# Refining a nanobody against the UPF0235 protein A11Q_525

The target is the UPF0235 protein A11Q_525 from Pseudobdellovibrionaceae, and the binder is a nanobody of 120 residues. Every structure and binding effect described here is computed, not measured.

Target sequence: MKLKVLIQPNAKKSEAIGLHDGAVKIKIKAPPVDGAANEALIAFISKTLSIPKKNVTILHGHTGRNKLLEIDYDANVDDVIRLLCQDR

Starting nanobody: QVQLQESGGGLVQAGGSLRLSCAASGSNFSLDSMGWYRQAPGKQRELLASINSKGKTIYADSVKDRFTISRDNAKNTVYLQINSLKPEDTAVYYCNSLRLLPRGGYLSYWGQGTQVTVSS

Co-folded model of the target and the binder:
């Protein structure tokens, strides 16, 4: 499934905080450097959904805050949004 | 294990309001993400609003100024206040419960839905 995200780096913890224009807004505990933020984003989704990191691929936006992800996960986009926003 | 029953739908004139209720039976309602969806004829079911176990809410952009989700854990009930209704809000409204499992996967339960019909 494909998921649009809008990241906010330099956060104290990684968490999904809502929707904006069809994208999931995600705070990322990482410096605002593309490699670090991208790794932290993949790790956050992998941990939250309990899936391997290899199932999370950045298709577009490697150098930007707006990203398109491919997630190998058997759920619809709306359920994934809610799962990402659930406090564990 | 979880059973969900929606109520509060009906026929309403454009500009009107309804309060939908979803009563849950089963264990650990307070641990679940609760959500409201709708499905109009010929359309896909869409997420309108969700409230997590700690009370954090999310809304679809199309409804965020008109709809309000809330929960009452003492009554095992989630609500959707739907204001300023338009004919395009006509749909079956569904309640859903989600819980992430500690080792992976999740539990998902659906209600049977309640019809909301908005006349012009």
């Amino acid at each position: 499934m494909k998921l649009k995200v809008l990241i906010q780096p330099n956060a104290k913890k990684s968490e999904a905080i809502g929707l904006h224009d069809g994208a999931v807004k995600i705070k990322i505990k990482a410096p605002p450097v593309d490699g670090a933020a991208n790794e932290a984003l993949i790790a956050f989704i992998s941990k939250t959904l309990s899936i391997p990191k290899k199932n999370v691929t950045i298709l577009h936006g490697h150098t930007g805050r707006n990203k398109l992800l491919e997630i190998d996960y058997d759920a619809n986009v709306d359920d994934v949004i809610r799962l990402l926003c659930q406090d564990r | 294990q979880v059973q969900l029953q929606e109520s509060g739908g009906g026929l309403v004139q454009a500009g009107g309001s309804l309060r939908l209720s979803c009563a849950a039976s089963g264990s650990n309602f307070s641990l679940d993400s609760m959500g409201w969806y709708r499905q109009a004829p010929g359309k896909q079911r869409e997420l309108l609003a969700s409230i997590n176990s700690k009370g954090k809410t999310i809304y679809a952009d199309s409804v965020k100024d008109r709809f309000t989700i809330s929960r009452d854990n003492a009554k095992n009930t989630v609500y959707l206040q739907i204001n300023s209704l338009k004919p395009e809000d006509t749909a079956v409204y569904y309640c859903n419960s989600l819980r992430l499992l500690p080792r992976g996967g999740y539990l998902s339960y659906w209600g049977q839905g309640t019809q909301v019909t908005v006349s012009s």

Residues are numbered sequentially along each chain, without an antibody numbering scheme.

The starting design sits against the target's helix that runs from Asp78 to Asp87. The nanobody's Ser33, Tyr37, Ser50 and Asn96 hydrogen-bond to target Arg82, and its framework Leu47 lies against target Asp78 and Arg82. In CDR3, Leu98, Leu100 and Tyr106 gather around target Leu83, while CDR2 reaches target Cys85, Gln86, Asp87 and Glu15.

Each step makes one or more replacements in the reference, the best design so far. Only a predicted improvement is carried forward.

## Step 1: S33G

When the S33G variant is examined for binding, the prediction is parity with the reference. In CDR1, Ser33 hydrogen-bonds to target Arg82 through both backbone and side chain, and glycine keeps only the backbone bond. Some polar contacts disappear elsewhere while new packing appears. The hydroxyl seems dispensable, but removing it brings no advantage, so serine stays.

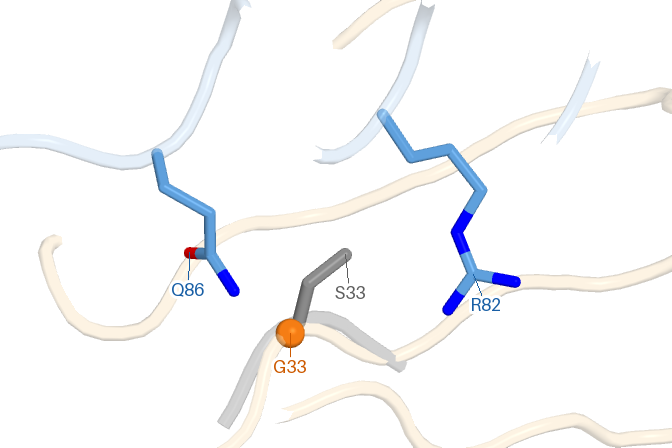
S33G beside target Arg82 and Gln86, with the old side chain in gray, the new residue in orange and the target's residues in blue. In every panel, a dashed line is a polar contact in that particular model; the text goes by what most predictions agree on, which may be fewer bonds.

## Step 2: K56Y

Introduced into the reference, K56Y produces a predicted gain in binding. Lys56 in CDR2 forms a salt bridge with target Glu15, whereas tyrosine rests against target Arg88. The nanobody's Asn52 also gains hydrogen bonds to the backbone of target Gln86 and Arg88, although its Ser50 loses the bond to target Arg82.

An aromatic ring is a good partner for arginine's long, flat-tipped side chain, and that pairing may be worth more than a salt bridge competing with water. Tyr56 joins the reference.

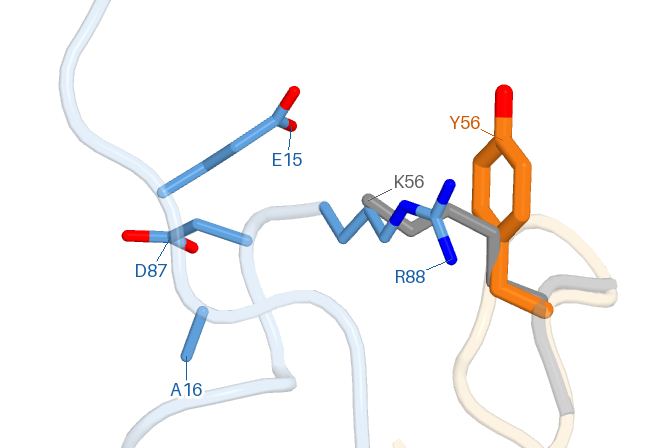
K56Y with target Glu15, Ala16, Asp87 and Arg88.

## Step 3: S50L

In a word, the prediction for S50L is worse. The nanobody's Ser50, in CDR2, lies against target Arg82. Leucine keeps that contact and reaches target Cys85, but the pose shifts, and the nanobody's Leu31 and Asn52 lose hydrogen bonds to target Gln86 and Cys85, respectively. A branched hydrocarbon probably fits poorly beside the arginine's charged group. Serine is retained.

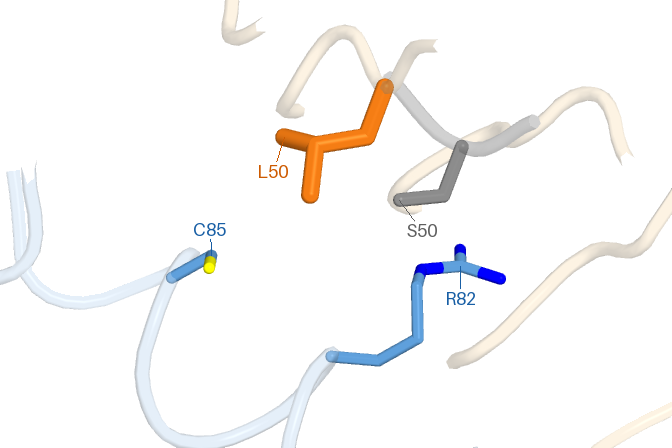
S50L with target Arg82 and Cys85.

## Step 4: K54E

The K54E variant is predicted to be strongly affinity-reducing. Lys54 in CDR2 only grazes target Asp87 and Arg88, yet with glutamate the complex has no reliable pose. Repulsion from target Asp87 is a plausible cause, though there are no dependable new contacts to confirm it. The reference keeps its lysine.

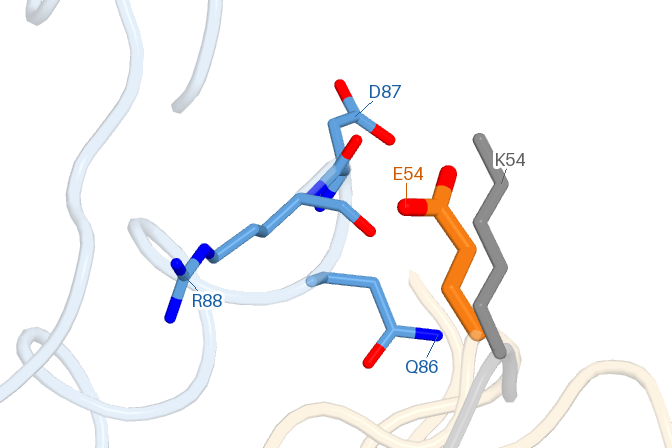
K54E, laid onto the earlier design's pose, with target Gln86, Asp87 and Arg88.

## Step 5: D32E and S33T

With D32E and S33T together, computed binding is about level with the reference. In CDR1, Asp32 brushes target Gln86, while glutamate finds no lasting partner. Thr33 keeps the backbone bond to target Arg82 but loses the side-chain bond, as glycine does. The nanobody's Ser50 regains its bond to that arginine, which may compensate. Neither replacement is kept.

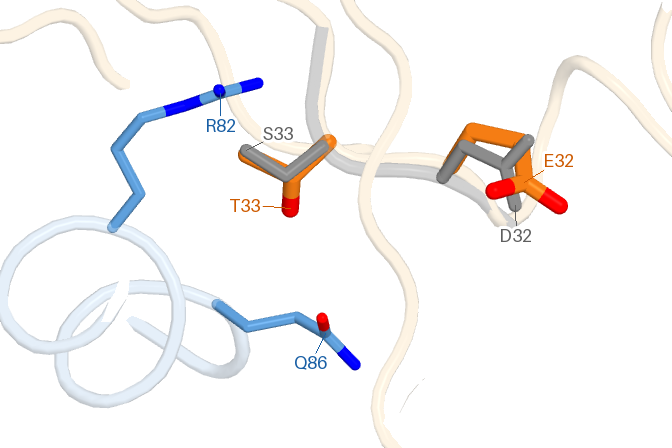
D32E and S33T with target Arg82 and Gln86.

## Step 6: L31N and L100W

Placing L31N and L100W in the reference produces a predicted loss in binding. Position 31 in CDR1 gives up its backbone hydrogen bond to target Gln86. In CDR3, Leu100 sits against target Thr48 and Leu83, but tryptophan only skims target Thr48 and Gln86. The nanobody's Tyr106 also comes away from target Tyr73 and Ala75.

The large ring may unsettle CDR3, but the two replacements cannot be judged separately here. Both are dropped.

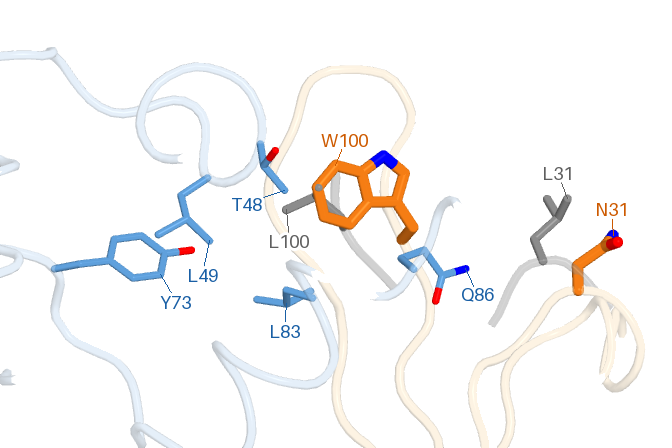
L31N and L100W with target Thr48, Leu49, Tyr73, Leu83 and Gln86.

## Step 7: Y59F

Y59F is best summed up as neutral in the prediction. Either ring at this CDR2 position makes only glancing contact with target Leu19, so the hydroxyl appears to contribute little. The neighbouring Ile58 loses its packing against target Leu19 without an evident cost. Tyr59 remains.

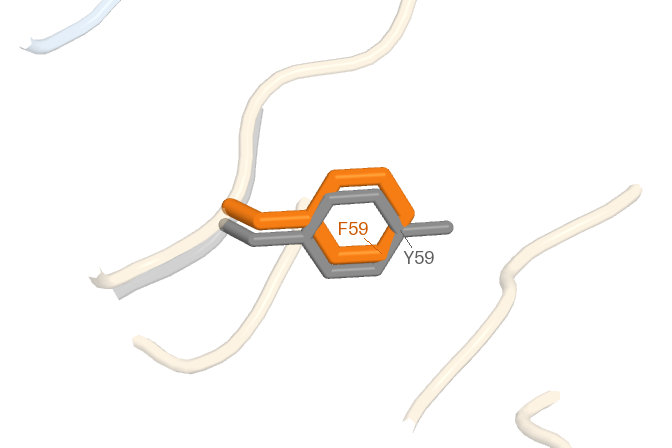
Y59F, with no target residue close enough to be drawn.

## Step 8: R103K

The prediction classes R103K as affinity-neutral. Arginine and lysine at this CDR3 position both just reach the target's Ser50, and the nanobody's Ile58 again loses contact with target Leu19. Exchanging positive side chains at the rim probably changes too little to matter. The reference is unchanged.

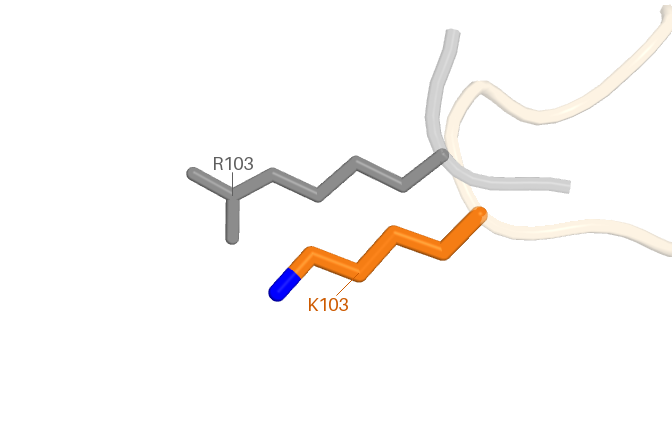
R103K, with no target residue near enough to appear.

## Step 9: L98W

For L98W, the binding prediction shows a loss relative to the reference. Leu98 in CDR3 nestles against target Asp79, Arg82 and Leu83, and tryptophan touches the same residues. The differences lie elsewhere: the nanobody's Ser33 and Leu100 gain contact with target Gln86, but its Leu31 and Asn52 lose contacts around target Cys85 and Gln86. The extra bulk seems to disturb the fit along the helix without finding new partners. Leucine stays.

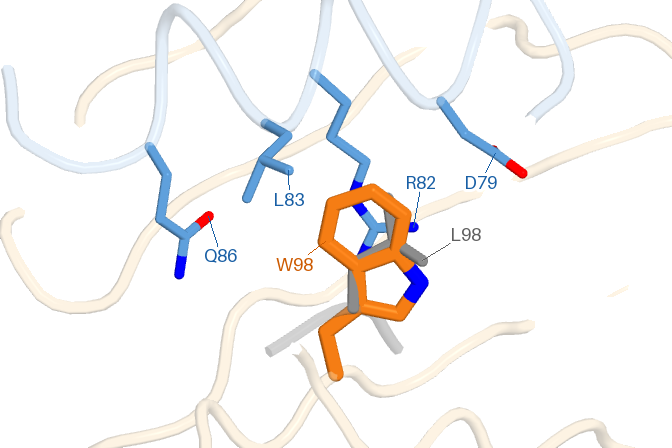
L98W with target Asp79, Arg82, Leu83 and Gln86.

## Step 10: L31N and S33H

Introduced together, L31N and S33H weaken predicted binding. Asn31 loses steady contact with the target. His33 keeps the backbone bond to target Arg82 and trades the side-chain bond for hydrogen bonding and packing with target Gln86. Meanwhile, the nanobody's Asn52 loses its bonds to the backbone of target Gln86 and Arg88.

Histidine may crowd this end of the helix. However, L31N is also part of the weaker pair in step 6, so either replacement could be responsible. Neither is adopted.

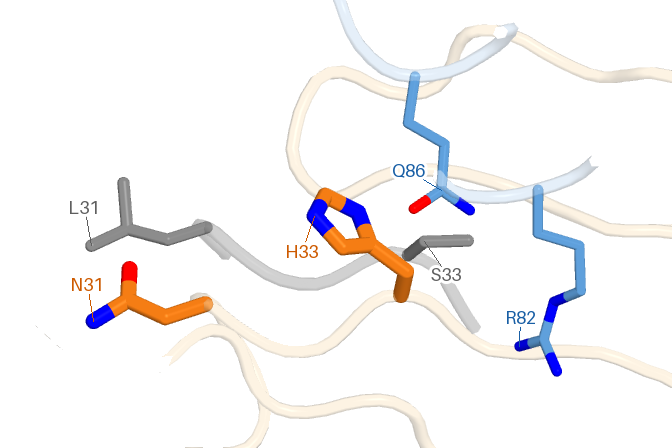
L31N and S33H with target Arg82 and Gln86.

## Step 11: K54R

One word covers the prediction for K54R: neutral. Where lysine makes only slight contact, arginine hydrogen-bonds to the backbone of target Asp87, and the nanobody's Tyr56 gains contacts with target Ile17. Set beside K54E, this suggests that the charge at position 54 matters more than an added hydrogen bond. Lysine is retained.

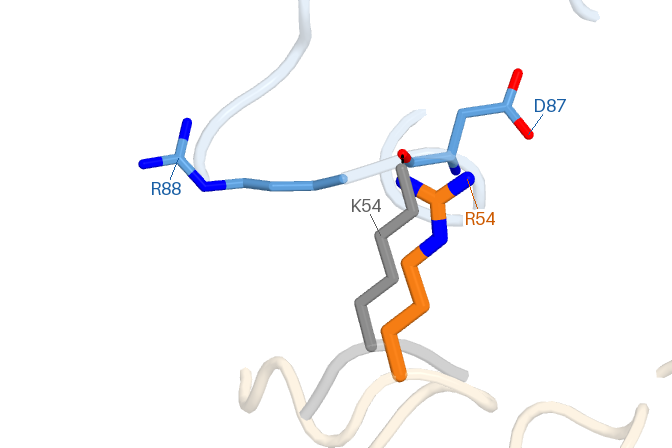
K54R with target Asp87 and Arg88.

## Step 12: G35Q

G35Q is classed as severely affinity-reducing in the prediction. Gly35, at the end of CDR1, lies just within reach of target Arg82, and the glutamine variant has no dependable pose. Glycine's lack of a side chain probably leaves room for that arginine among the nanobody residues around it. Gly35 stays.

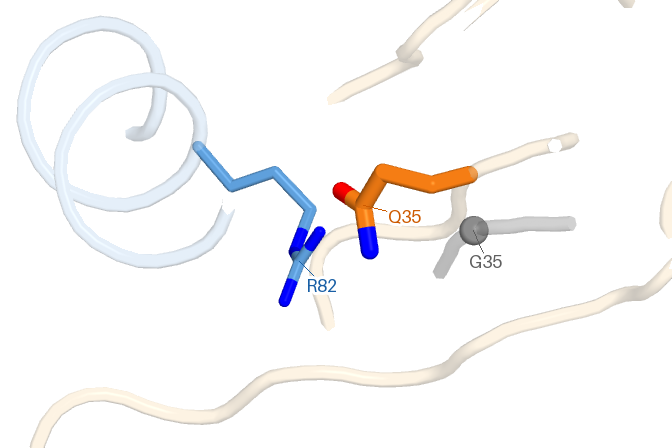
G35Q with target Arg82.

## Step 13: G104L and Y106N

Examining G104L with Y106N gives weaker predicted binding than the reference. Both positions are in CDR3. Gly104 brushes the target's Ser50, and leucine there makes no stable contact. Tyr106 covers target Tyr73, Ala75 and Leu83, whereas asparagine only skims target Tyr73, Asp74 and Ala75. The nanobody's Asn96 also loses its backbone bond to target Arg82.

Uncovering a largely hydrophobic patch is a likely cost, although replacing a flexible glycine could also strain the loop. The pair is discarded.

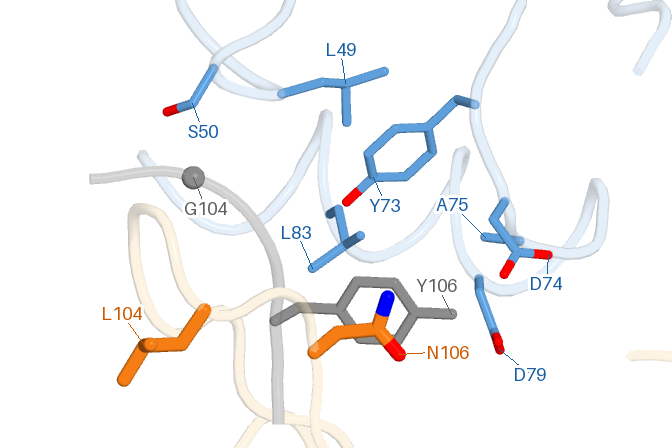
G104L and Y106N with target Leu49, Ser50, Tyr73, Asp74, Ala75, Asp79 and Leu83.

## Step 14: I58F and R99K

Added to the reference, I58F and R99K produce a gain in predicted binding. Ile58 in CDR2 touches target Leu19 and Cys85. Phenylalanine keeps those contacts and extends to target Gly18, Ile81 and Arg82, spanning the strand and the helix. The nanobody's Ser53 also gains a hydrogen bond to target Gln86.

Position 99 in CDR3 has no steady target contact with either side chain. The contacts therefore point to the ring filling a mostly nonpolar hollow, though no variant separates the two replacements. Both join Tyr56 in the reference.

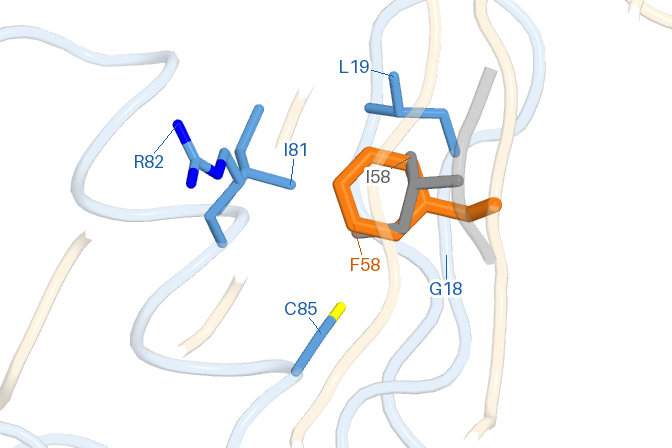
I58F with target Gly18, Leu19, Ile81, Arg82 and Cys85.

## Step 15: S33Q

Summed up briefly, S33Q is predicted to be worse. Glutamine keeps the nanobody's backbone bond to target Arg82. In place of serine's side-chain bond, it bonds to that arginine's backbone and presses against target Arg82 and Gln86. These richer contacts do not explain the loss. Since glycine is tolerated, as is threonine in a pair, a preference for small residues is a reasonable inference. Serine remains.

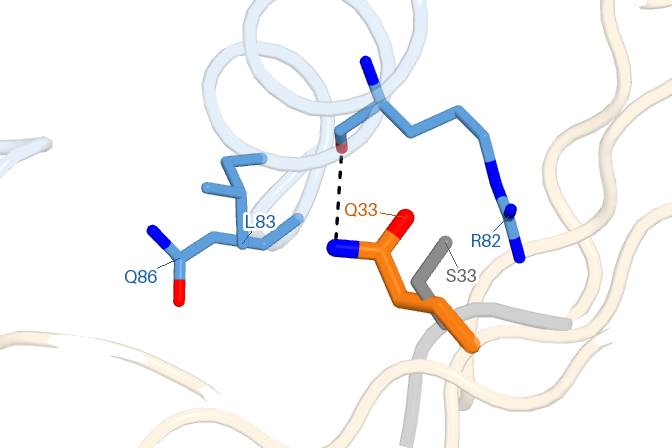
S33Q with target Arg82, Leu83 and Gln86.

## Step 16: S50E

S50E falls in the affinity-neutral class, as computed. In the current reference, the nanobody's Ser50 both touches and hydrogen-bonds to target Arg82. Glutamate keeps only the packing and forms no salt bridge, and the nanobody's Asn52 loses its bond to the backbone of target Arg88. The charge is complementary, but the side chain may be too long to position it well. The reference stands.

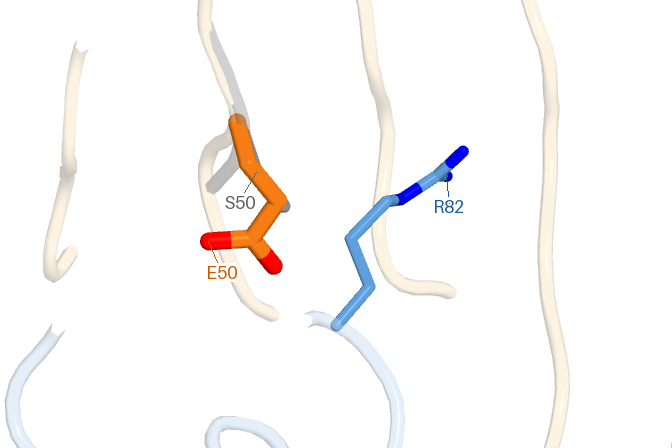
S50E with target Arg82.

## Step 17: L98F

The binding prediction for L98F is a large loss relative to the reference. Unlike leucine, phenylalanine misses target Asp79 and Leu83, lying against target Arg82 and Cys85 in a shifted pose. The nanobody's Leu31 and Asn52 lose hydrogen bonds around the end of the helix. Together with L98W, this suggests that the site suits leucine's shape better than a rigid aromatic ring. Leu98 is kept.

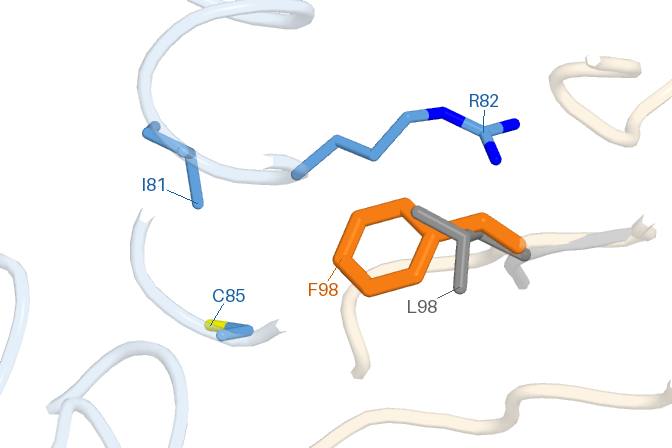
L98F, with the old binder laid onto the new pose, beside target Ile81, Arg82 and Cys85.

## Step 18: L100M

Introduced into the reference, L100M causes a large drop in predicted binding. Leu100 rests on target Leu83, while methionine holds no steady contact. The nanobody's Leu98 also loses target Asp79 and Leu83, and its Phe58 loses target Gly18. Methionine is hydrophobic too, but it is unbranched and more flexible, so leucine's compact shape may be what holds this part of CDR3 in place. The replacement is dropped.

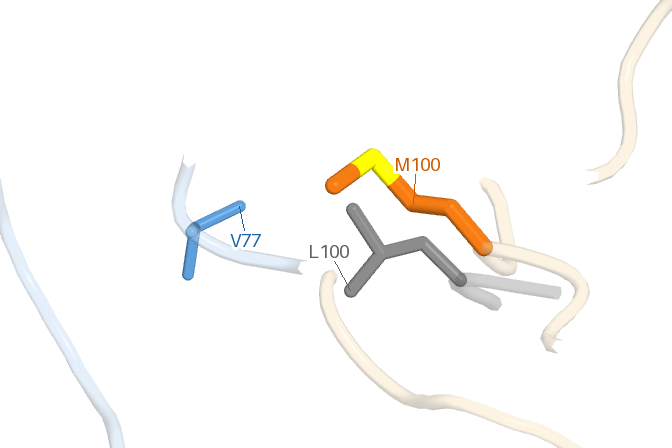
L100M, with the old binder laid onto the new pose, beside target Val77.

## Step 19: S50D

For S50D, the one-word prediction is better. Aspartate keeps the packing against target Arg82 and turns serine's hydrogen bond into a salt bridge. The nanobody's Tyr37 gains packing on that arginine, and its Ser33 engages target Gln86 as its Leu31 and Ser53 let go.

Leucine offers no charge here, and glutamate offers one without forming the bridge. Aspartate, one methylene shorter than glutamate, seems to combine the charge with a suitable reach. It enters the reference.

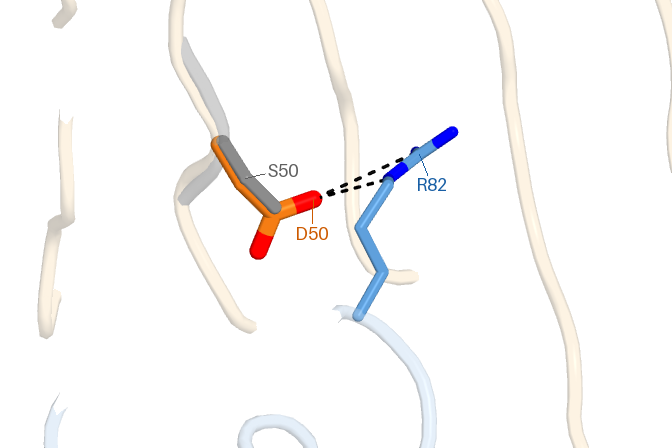
S50D with target Arg82.

## The resulting design

The best design overall carries S50D, K56Y, I58F and R99K. It is predicted to bind far better than the starting nanobody, and its interface is modelled with confidence.

Final nanobody: QVQLQESGGGLVQAGGSLRLSCAASGSNFSLDSMGWYRQAPGKQRELLADINSKGYTFYADSVKDRFTISRDNAKNTVYLQINSLKPEDTAVYYCNSLKLLPRGGYLSYWGQGTQVTVSS

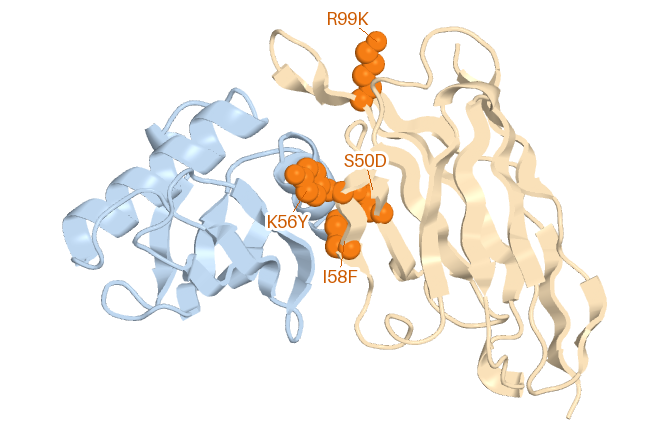
The whole final complex, with the target in pale blue, the binder in pale orange and the side chains that differ from the start as orange spheres.

## What this target wants from a binder

The predictions favor a binder built around target Arg82. A short acidic side chain at nanobody position 50 pairs with its charge, while the nanobody's Tyr37, Leu47, Asn96 and the backbone of residue 33 surround it. Glycine at position 35 and a small residue at 33 appear to preserve the room it needs.

On either side, the predictions favor packing of particular shapes. Leucines at nanobody positions 98 and 100, together with Tyr106, cover target Leu83 and its surroundings. Phenylalanine at 58 fits among target Leu19, Ile81 and Cys85, and tyrosine at 56 lies against target Arg88, with the nanobody's Asn52 bonding to the backbone of target Cys85.

The predictions argue against aromatic rings at nanobody position 98, methionine at 100, leucine at 50, glutamine at 33 or 35, and glutamate at 54, where a positive side chain is preferred. Conservative changes at the rim, such as those at positions 59 and 103, are expected to do little.